# Redesigning a minibinder against a YegP family protein

The target was a YegP family protein from Pseudomonadaceae, and the sequence used may represent a single domain of it.

Target sequence: MRARYEIHKTEGTGWFFQLKTADNQVMLRSEIYKTLSGCINGIESCREHSPYDRFYNRSDDSLRFTFHVRASNNRAISQGRECASADEREIVIGVVKRYAPIAQIMDCTN

Starting minibinder, 82 residues: QSNFFWQFLPLAVKMERGNSSDEDREEFAKLFESNYDDDLVEFILELLIERTDGMSPEDKKEIKELKKTYDELKKEAKKKKQ

Computed backbone of the complex, before any changes:
């Protein structure tokens, strides 16, 4: 099994996606969407923007190294996994850049 | 759920920086042997192969040999079909 987007329902009326590796490590987690179609559009936006480093915002907070992927309109698409160092974060970003543009969607809402 | 990726990550950083010890290489090989059928192993090996500029000659040789072993193990796994 390869890296994939999983679509999940919240307990309320929302949907979100995660980009996961084959060993079920969450690399990206999206915002909550009000509709399934909004969530799918979010995945397409993630595919479109994830190849290009300019859409990655890095945030360093004393021993906590995070990032998120933004669309060209500055809206956050998804949050990356927290890392212990900037170098580790760059490897995680490399994983995201490789798989996010091409990962298949798995609907986990049922 | 495996945390193998997070164990691999600091070791990969040391290899890219040329800062691996013999113990680091041993641990890397152990993680590889225990997780070789995970597709992240392939990604990490390919990443390290592409980013060899800072690696020691020992690490370059190690990464090449692990990639070869990985390819052989994947080939054998495909042949073991019911």
């Amino acid at each position: 099994m390869r890296a994939r987007y999983e679509i999940h329902k919240t307990e309320g009326t929302g949907w979100f996606f995660q980009l996961k590796t084959a060993d079920n490590q969450v690399m990206l987690r999206s915002e909550i969407y009000k509709t399934l179609s909004g969530c799918i559009n979010g995945i397409e936006s993630c595919r479109e923007h994830s190849p290009y480093d300019r859409f990655y915002n890095r945030s360093d907070d004393s021993l906590r190294f995070t990032f998120h992927v933004r669309a060209s309109n500055n809206r956050a698409i998804s949050q990356g996994r927290e890392c212990a160092s900037a170098d580790e974060r760059e490897i995680v970003i490399g994983v995201v850049k490789r798989y996010a543009p091409i990962a298949q969607i798995m609907d986990c809402t049922n | 759920q495996s945390n193998f990726f997070w164990q691999f990550l600091p070791l990969a950083v040391k290899m890219e920086r040329g800062n691996s010890s013999d113990e680091d290489r041993e641990e890397f090989a152990k993680l590889f042997e225990s997780n070789y059928d995970d597709d992240l192993v392939e990604f990490i090996l390919e990443l390290l192969i592409e980013r060899t500029d800072g690696m020691s000659p020992e690490d370059k040789k190690e990464i090449k040999e692990l990639k070869k072993t990985y390819d052989e193990l994947k080939k054998e796994a495909k042949k073991k079909k019911q």

The site on the target comprised a helical stretch (D87, E88, E90, I91, V92, G94, V95, R98 and Y99), the strand residue M27, and the loop residues R2, A3, T21, A22, D23, Q25, R81, S85 and I102. All structures and binding outcomes here were computed, and none was measured at the bench. In each round, a script made one or more swaps in the running best.

## Round 1: E62A

Annotation for the binder: E62A made it bind the target better in the prediction. The starting design could not be placed on the target with confidence, and the new A62, in helix 4, made no consistent contact, so contacts did not explain the gain. Alanine favors helices and may have steadied the binder's fold. This variant became the running best.

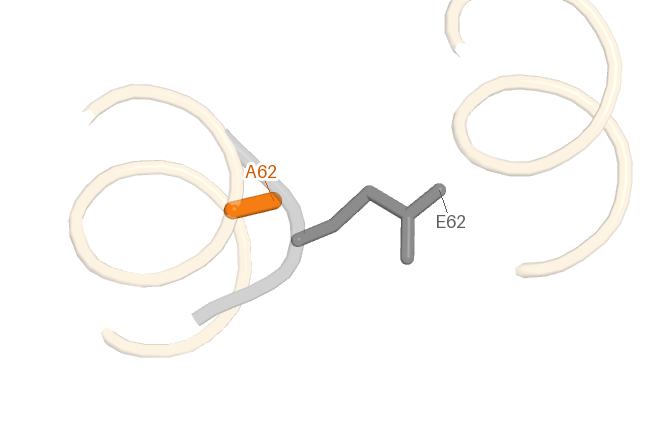
Close-up of E62A, with the old side chain gray and the new one orange; target residues are blue in close-ups, but none lay near enough to draw here. Throughout, dashed lines are the polar contacts of just the one model drawn; the description keeps to bonds found in a majority of the models.

## Round 2: F5L, L9D and R17E

Predicted engagement of the target by the F5L, L9D and R17E variant waned sharply. In binder helix 1, F5 had rested on target T21, V92 and V95, L9 had lain against E88, I91 and V92, and R17 had formed a salt bridge with D87. The variant had no reliable placement. Its new carboxylates probably suited this hydrophobic, acid-edged surface poorly, although no single swap could be blamed. All were dropped.

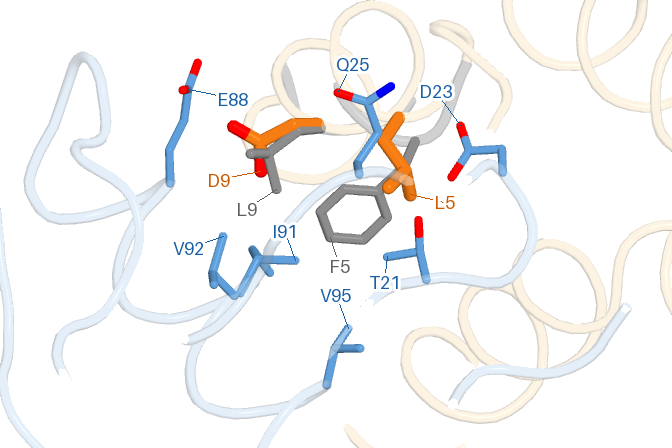
F5L and L9D, laid onto the earlier design's pose, with target T21, D23, Q25, E88, I91, V92 and V95.

## Round 3: D38N

With D38N introduced, the binder's predicted affinity fell. This loop residue only grazed target A22 and D23, before and after. Elsewhere, binder F43 gained packing on target G94 and V95, while binder F5, L9 and E16 lost their contacts with T21, V92 and I91, respectively. The swap's own contacts did not explain the loss, which may have reflected a shift of helix 1. D38 stayed.

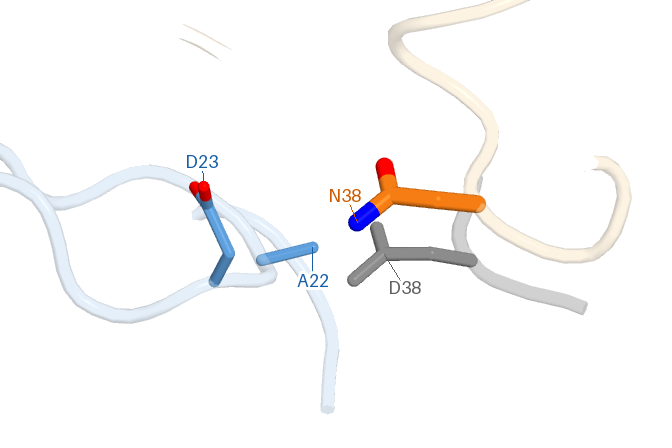
D38N beside target A22 and D23.

## Round 4: P10K, V13K and D38G

The P10K, V13K and D38G variant was predicted to bind far worse. In helix 1, P10 had brushed target E88 and V13 had packed against D87, E88 and I91, while loop residue D38 had skimmed A22 and D23. No trustworthy arrangement of the complex remained. Lysines might seem suited to the nearby target acids, but losing valine's compact fit on I91 or loosening the loop could have outweighed that attraction. The running best stood.

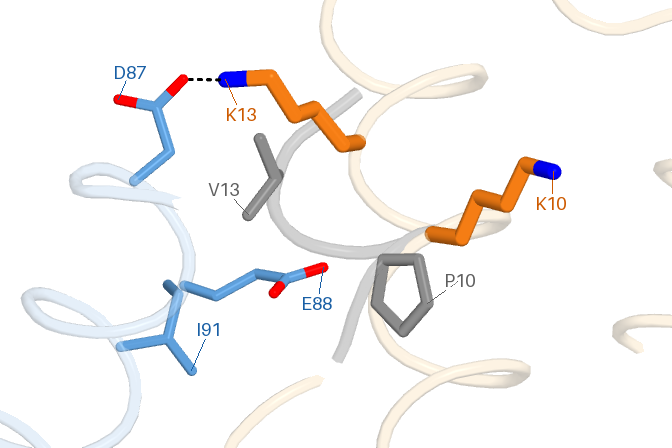
V13K and P10K with target D87, E88 and I91.

## Round 5: R17N

My read on R17N, from the prediction: probably a loss in affinity. The salt bridge from this helix 1 position to target D87 became a hydrogen bond. Binder F5 lost target T21, L9 lost V92, and F43 moved from Y99 onto G94 and V95. A short, neutral amide was plausibly a weaker partner for the acid than arginine, which was retained.

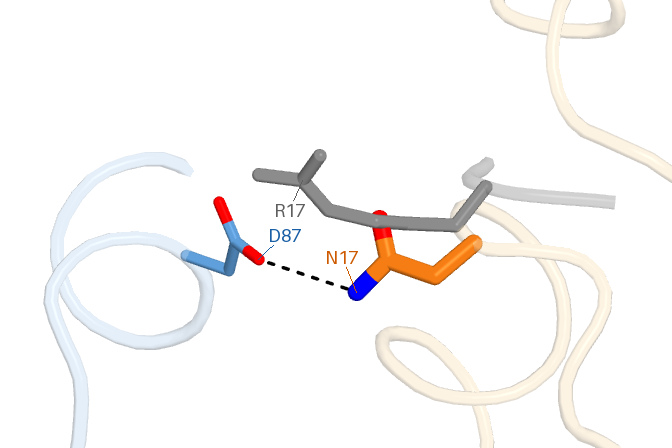
R17N next to target D87.

## Round 6: W6S, L47V and T52S

Annotation for the binder: W6S, L47V and T52S together made its modelled binding far better. W6, in helix 1, had packed against target Q25, R81 and V92, whereas serine only skirted Q25 and R81. In helix 3, L47 had touched target G94 and R98, and valine kept these while adding I91 and V95. Loop position 52 had no lasting contact either way.

Binder F5 also gained target Q25 and R81, and F8 reached I91. Smaller side chains may have let both helices settle closer, particularly around G94, which has no side chain. The credit belonged to the set, which joined E62A in the new running best.

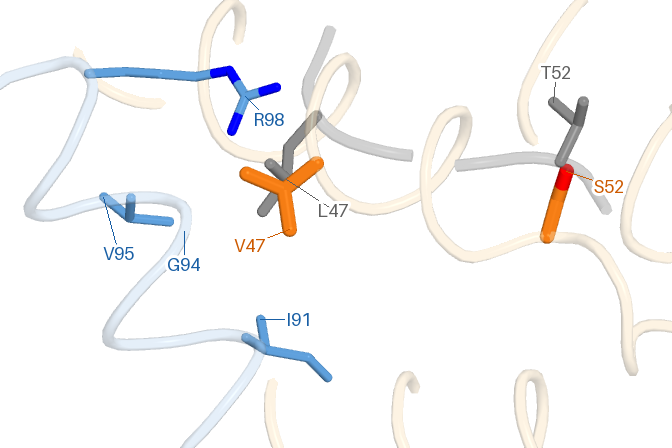
L47V and T52S, with target I91, G94, V95 and R98.

## Round 7: N3G, R17K and L40E

Computed engagement by the N3G, R17K and L40E variant waned greatly. L40, in helix 3, had nestled among target A3, T21, M27, V95 and Y99. Glutamate kept only the packing on Y99, adding hydrogen bonds to that residue and the A22 backbone. In helix 1, K17 lost the salt bridge to target D87, while loop position 3 stayed peripheral. Lost hydrophobic packing seemed a likely cost, but this round could not separate the swaps. None was kept.

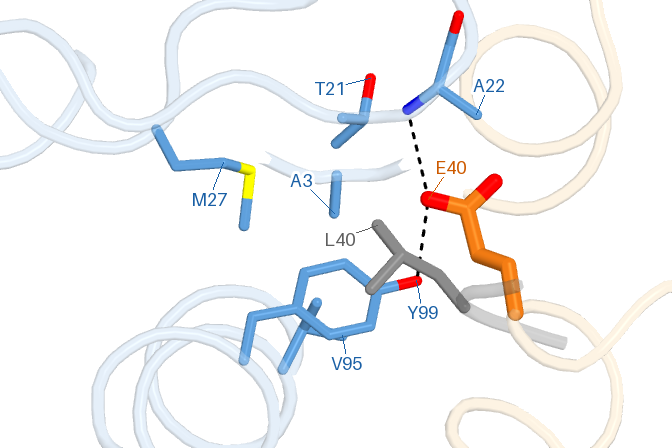
L40E among target A3, T21, A22, M27, V95 and Y99.

## Round 8: E16K, E50Q and R51A

With E16K, E50Q and R51A introduced, expected affinity fell steeply. In helix 1, E16 had sat near the like charge of target D87, and lysine formed a salt bridge there while still touching I91. In helix 3, however, E50Q reduced a salt bridge with target R98 to a hydrogen bond, and R51A removed packing on I91. Binder F8 also lost I91, and L40 lost M27. Any benefit from the new charge pair was apparently overwhelmed, and the running best was unchanged.

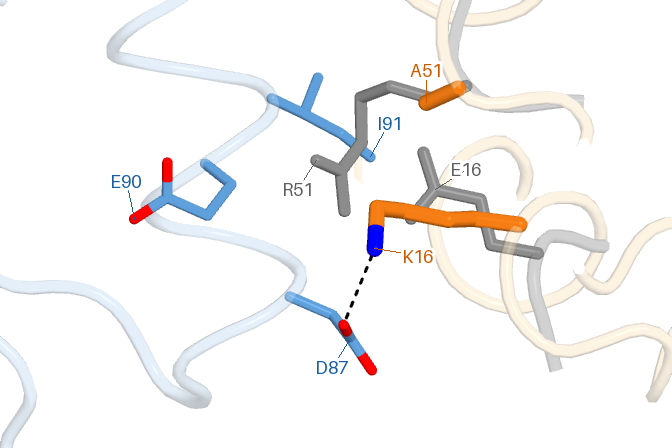
E16K and R51A with target D87, E90 and I91.

## Round 9: L40E

The L40E variant bound far worse in the prediction. Glutamate again hydrogen-bonded to target Y99 and the A22 backbone, but gave up leucine's packing on A3, T21, M27 and V95. Binder F5, V13 and D39 also lost packing on target R81, D87 and R2, respectively. This swap alone was enough for a large loss, probably because the hydrogen bonds could not repay the cost of putting a charge in a largely nonpolar pocket. Leucine stayed.

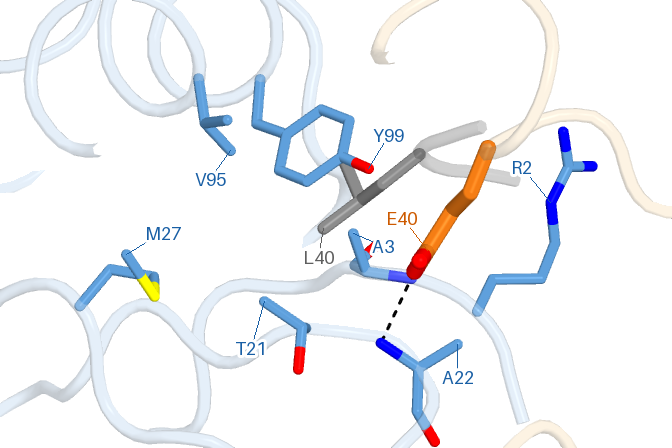
L40E with target R2, A3, T21, A22, M27, V95 and Y99.

## Round 10: F43A

My read on the modelled F43A variant: probably a large loss in affinity. The ring of F43, in helix 3, had lain against target R98, Y99 and I102, while alanine reached only V95 and R98. Binder D39 lost its packing on target R2 and its hydrogen bond to the A3 backbone, and F8 lost I91. A methyl group seemed too small to cover this end of the site, and F43 was retained.

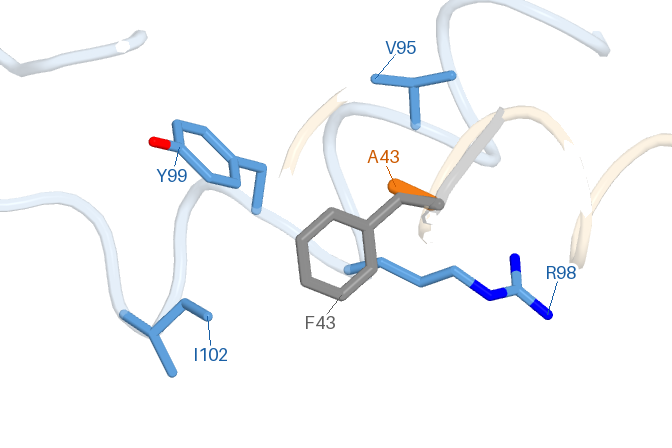
F43A facing target V95, R98, Y99 and I102.

## Round 11: R17K, L40E and F43A

Annotation for the binder: R17K, L40E and F43A made its predicted binding far worse. This time K17 preserved the helix 1 salt bridge to target D87. In helix 3, E40 lost target A3, M27 and V95, and A43 lost I102. Each helix 3 swap had already been costly alone, so the result said little about lysine. The set was discarded.

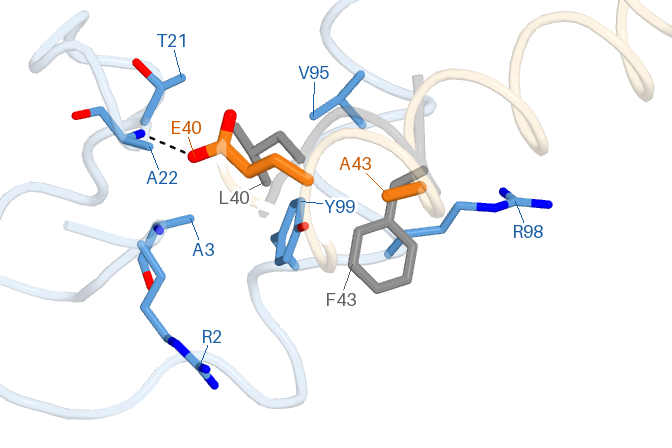
L40E and F43A with target R2, A3, T21, A22, V95, R98 and Y99.

## Round 12: L40E, D53G and S56T

Modelled engagement by the L40E, D53G and S56T variant waned markedly. Binder loop positions 53 and 56 had no persistent target contact before or after. E40 hydrogen-bonded to the target backbone at A3 and A22, but lacked leucine's packing on T21, M27 and V95. The loop swaps evidently failed to rescue L40E, and nothing was carried forward.

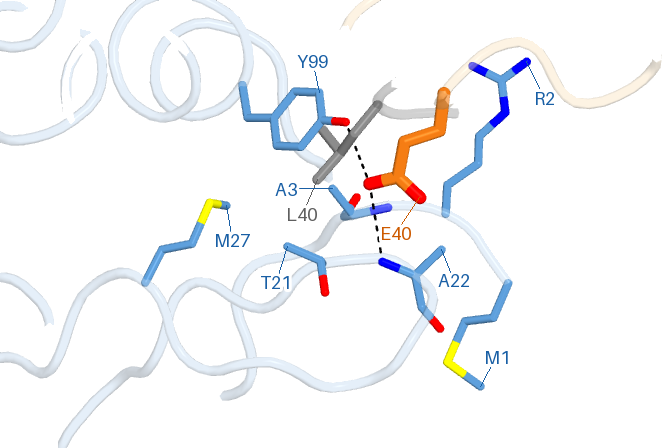
L40E near target M1, R2, A3, T21, A22, M27 and Y99.

## Round 13: F5L, L9R and L40Y

With F5L, L9R and L40Y introduced, computed affinity fell a long way. In helix 1, F5 had covered target T21, Q25, M27 and R81, and L9 had met E88, I91 and V92. L40, in helix 3, had filled the pocket beside target Y99. The variant could not be placed reliably. A lost ring, a charge on the hydrophobic face and an oversized pocket residue could each have contributed. The running best stood.

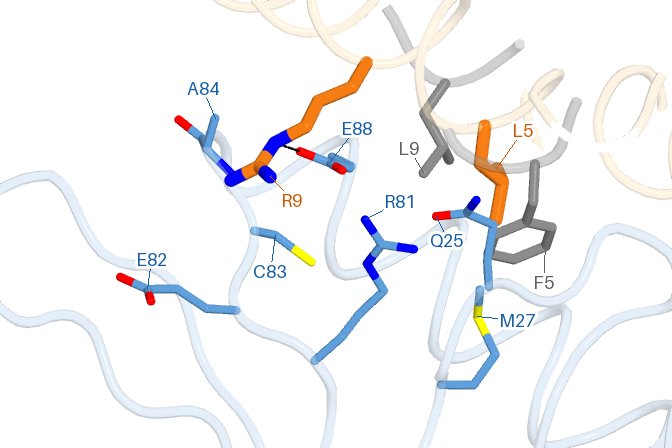
F5L and L9R with target Q25, M27, R81, E82, C83, A84 and E88.

## Round 14: P10S, S20A and K30Q

The P10S, S20A and K30Q variant was predicted to bind worse. These positions, in helix 1, a loop and helix 2, made no stable target contact in either design, so direct contacts offered no explanation. Binder F8 and L48 lost target I91, and L40 lost M27, suggesting an indirect change in the binder's shape. The swaps were dropped.

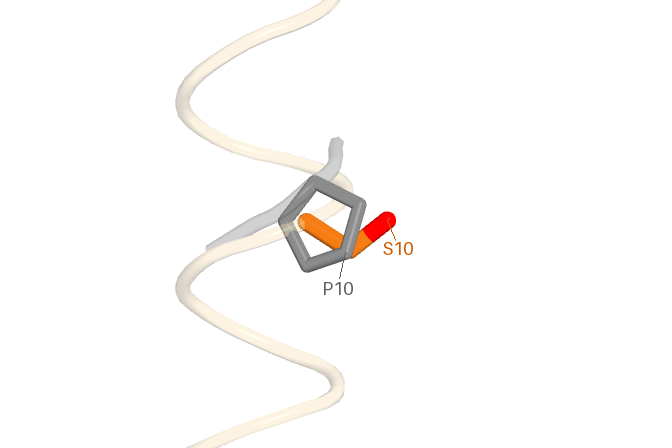
P10S, with no target residue near enough to draw.

## Round 15: D38N, L40E and V47L

My read on D38N, L40E and V47L, as computed: probably a large loss in affinity. Loop residue 38 lost its faint touch on target A22, and E40 again traded hydrophobic packing for hydrogen bonds. Leucine restored at 47 in helix 3 kept target G94 and V95 but lost I91 and R98. That was consistent with valine fitting better, although L40E alone could have accounted for a large drop. None was kept.

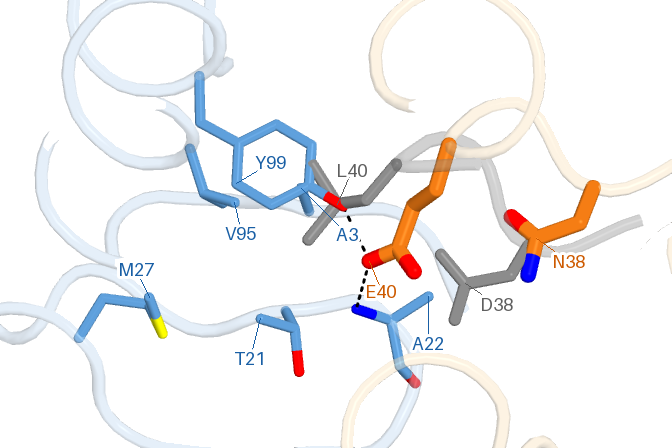
L40E and D38N with target A3, T21, A22, M27, V95 and Y99.

## Round 16: S6W, E16A and R51K

Annotation for the binder: S6W, E16A and R51K made its expected binding far worse. Tryptophan, back in helix 1, packed against target M27, R81 and V92, where serine had only grazed Q25 and R81. Yet binder F4 lost its backbone hydrogen bond to target D23, F5 lost T21, and F8 lost I91. A16 also left target I91, and K51, in helix 3, scarcely reached it. The bulky ring may have displaced its neighbors, but its effect was not isolated. The variant was set aside.

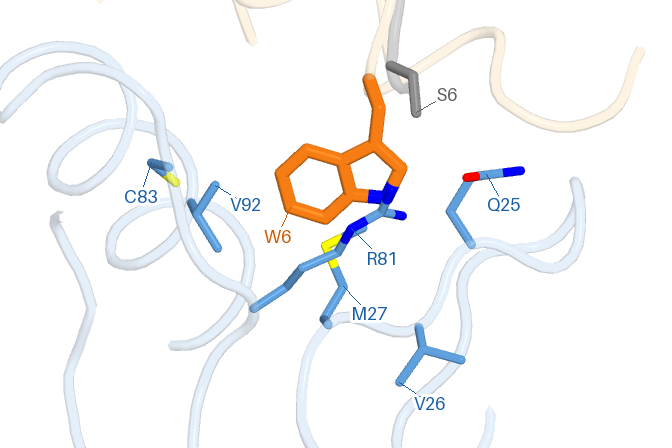
S6W with target Q25, V26, M27, R81, C83 and V92.

## The overall best design

The best design came from round 6 and carried W6S, L47V, T52S and E62A. It was predicted to bind far better than the start, with a confidently modelled interface.

Final sequence: QSNFFSQFLPLAVKMERGNSSDEDREEFAKLFESNYDDDLVEFILEVLIERSDGMSPEDKKAIKELKKTYDELKKEAKKKKQ

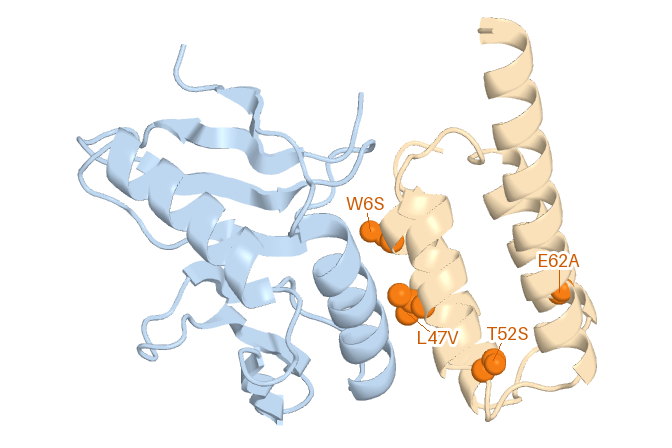
The whole final complex, with the target pale blue, the binder pale orange, and side chains that differ from the start as orange spheres.

## What this target wanted from a binder

The predictions favored a hydrophobic face shared between binder helices 1 and 3. Single swaps gave the clearest support to nonpolar leucine at 40, among target A3, T21, M27, V95 and Y99, and to an aromatic ring at 43, against R98, Y99 and I102. In the best model, binder F5 covered the surface around target M27, while F8, L9, V47 and L48 gathered around I91, and V13 lay against D87 and E88. Small side chains at binder positions 6 and 47 were favored, though only tested alongside other swaps.

Around that face, the predictions favored mostly complementary charges: binder R17 with target D87, D39 with R2, and E46 and E50 with R98. Binder F4 and F5 added backbone hydrogen bonds to target D23. Alanine at binder position 62 and aspartate at 38 were preferred despite little or no direct contact.

The predictions argued against glutamate at 40, alanine at 43 and asparagine at 17, and against combinations that put charges at 9 or 13. They favored keeping the hydrophobic packing intact, even when a swap offered a new hydrogen bond or salt bridge.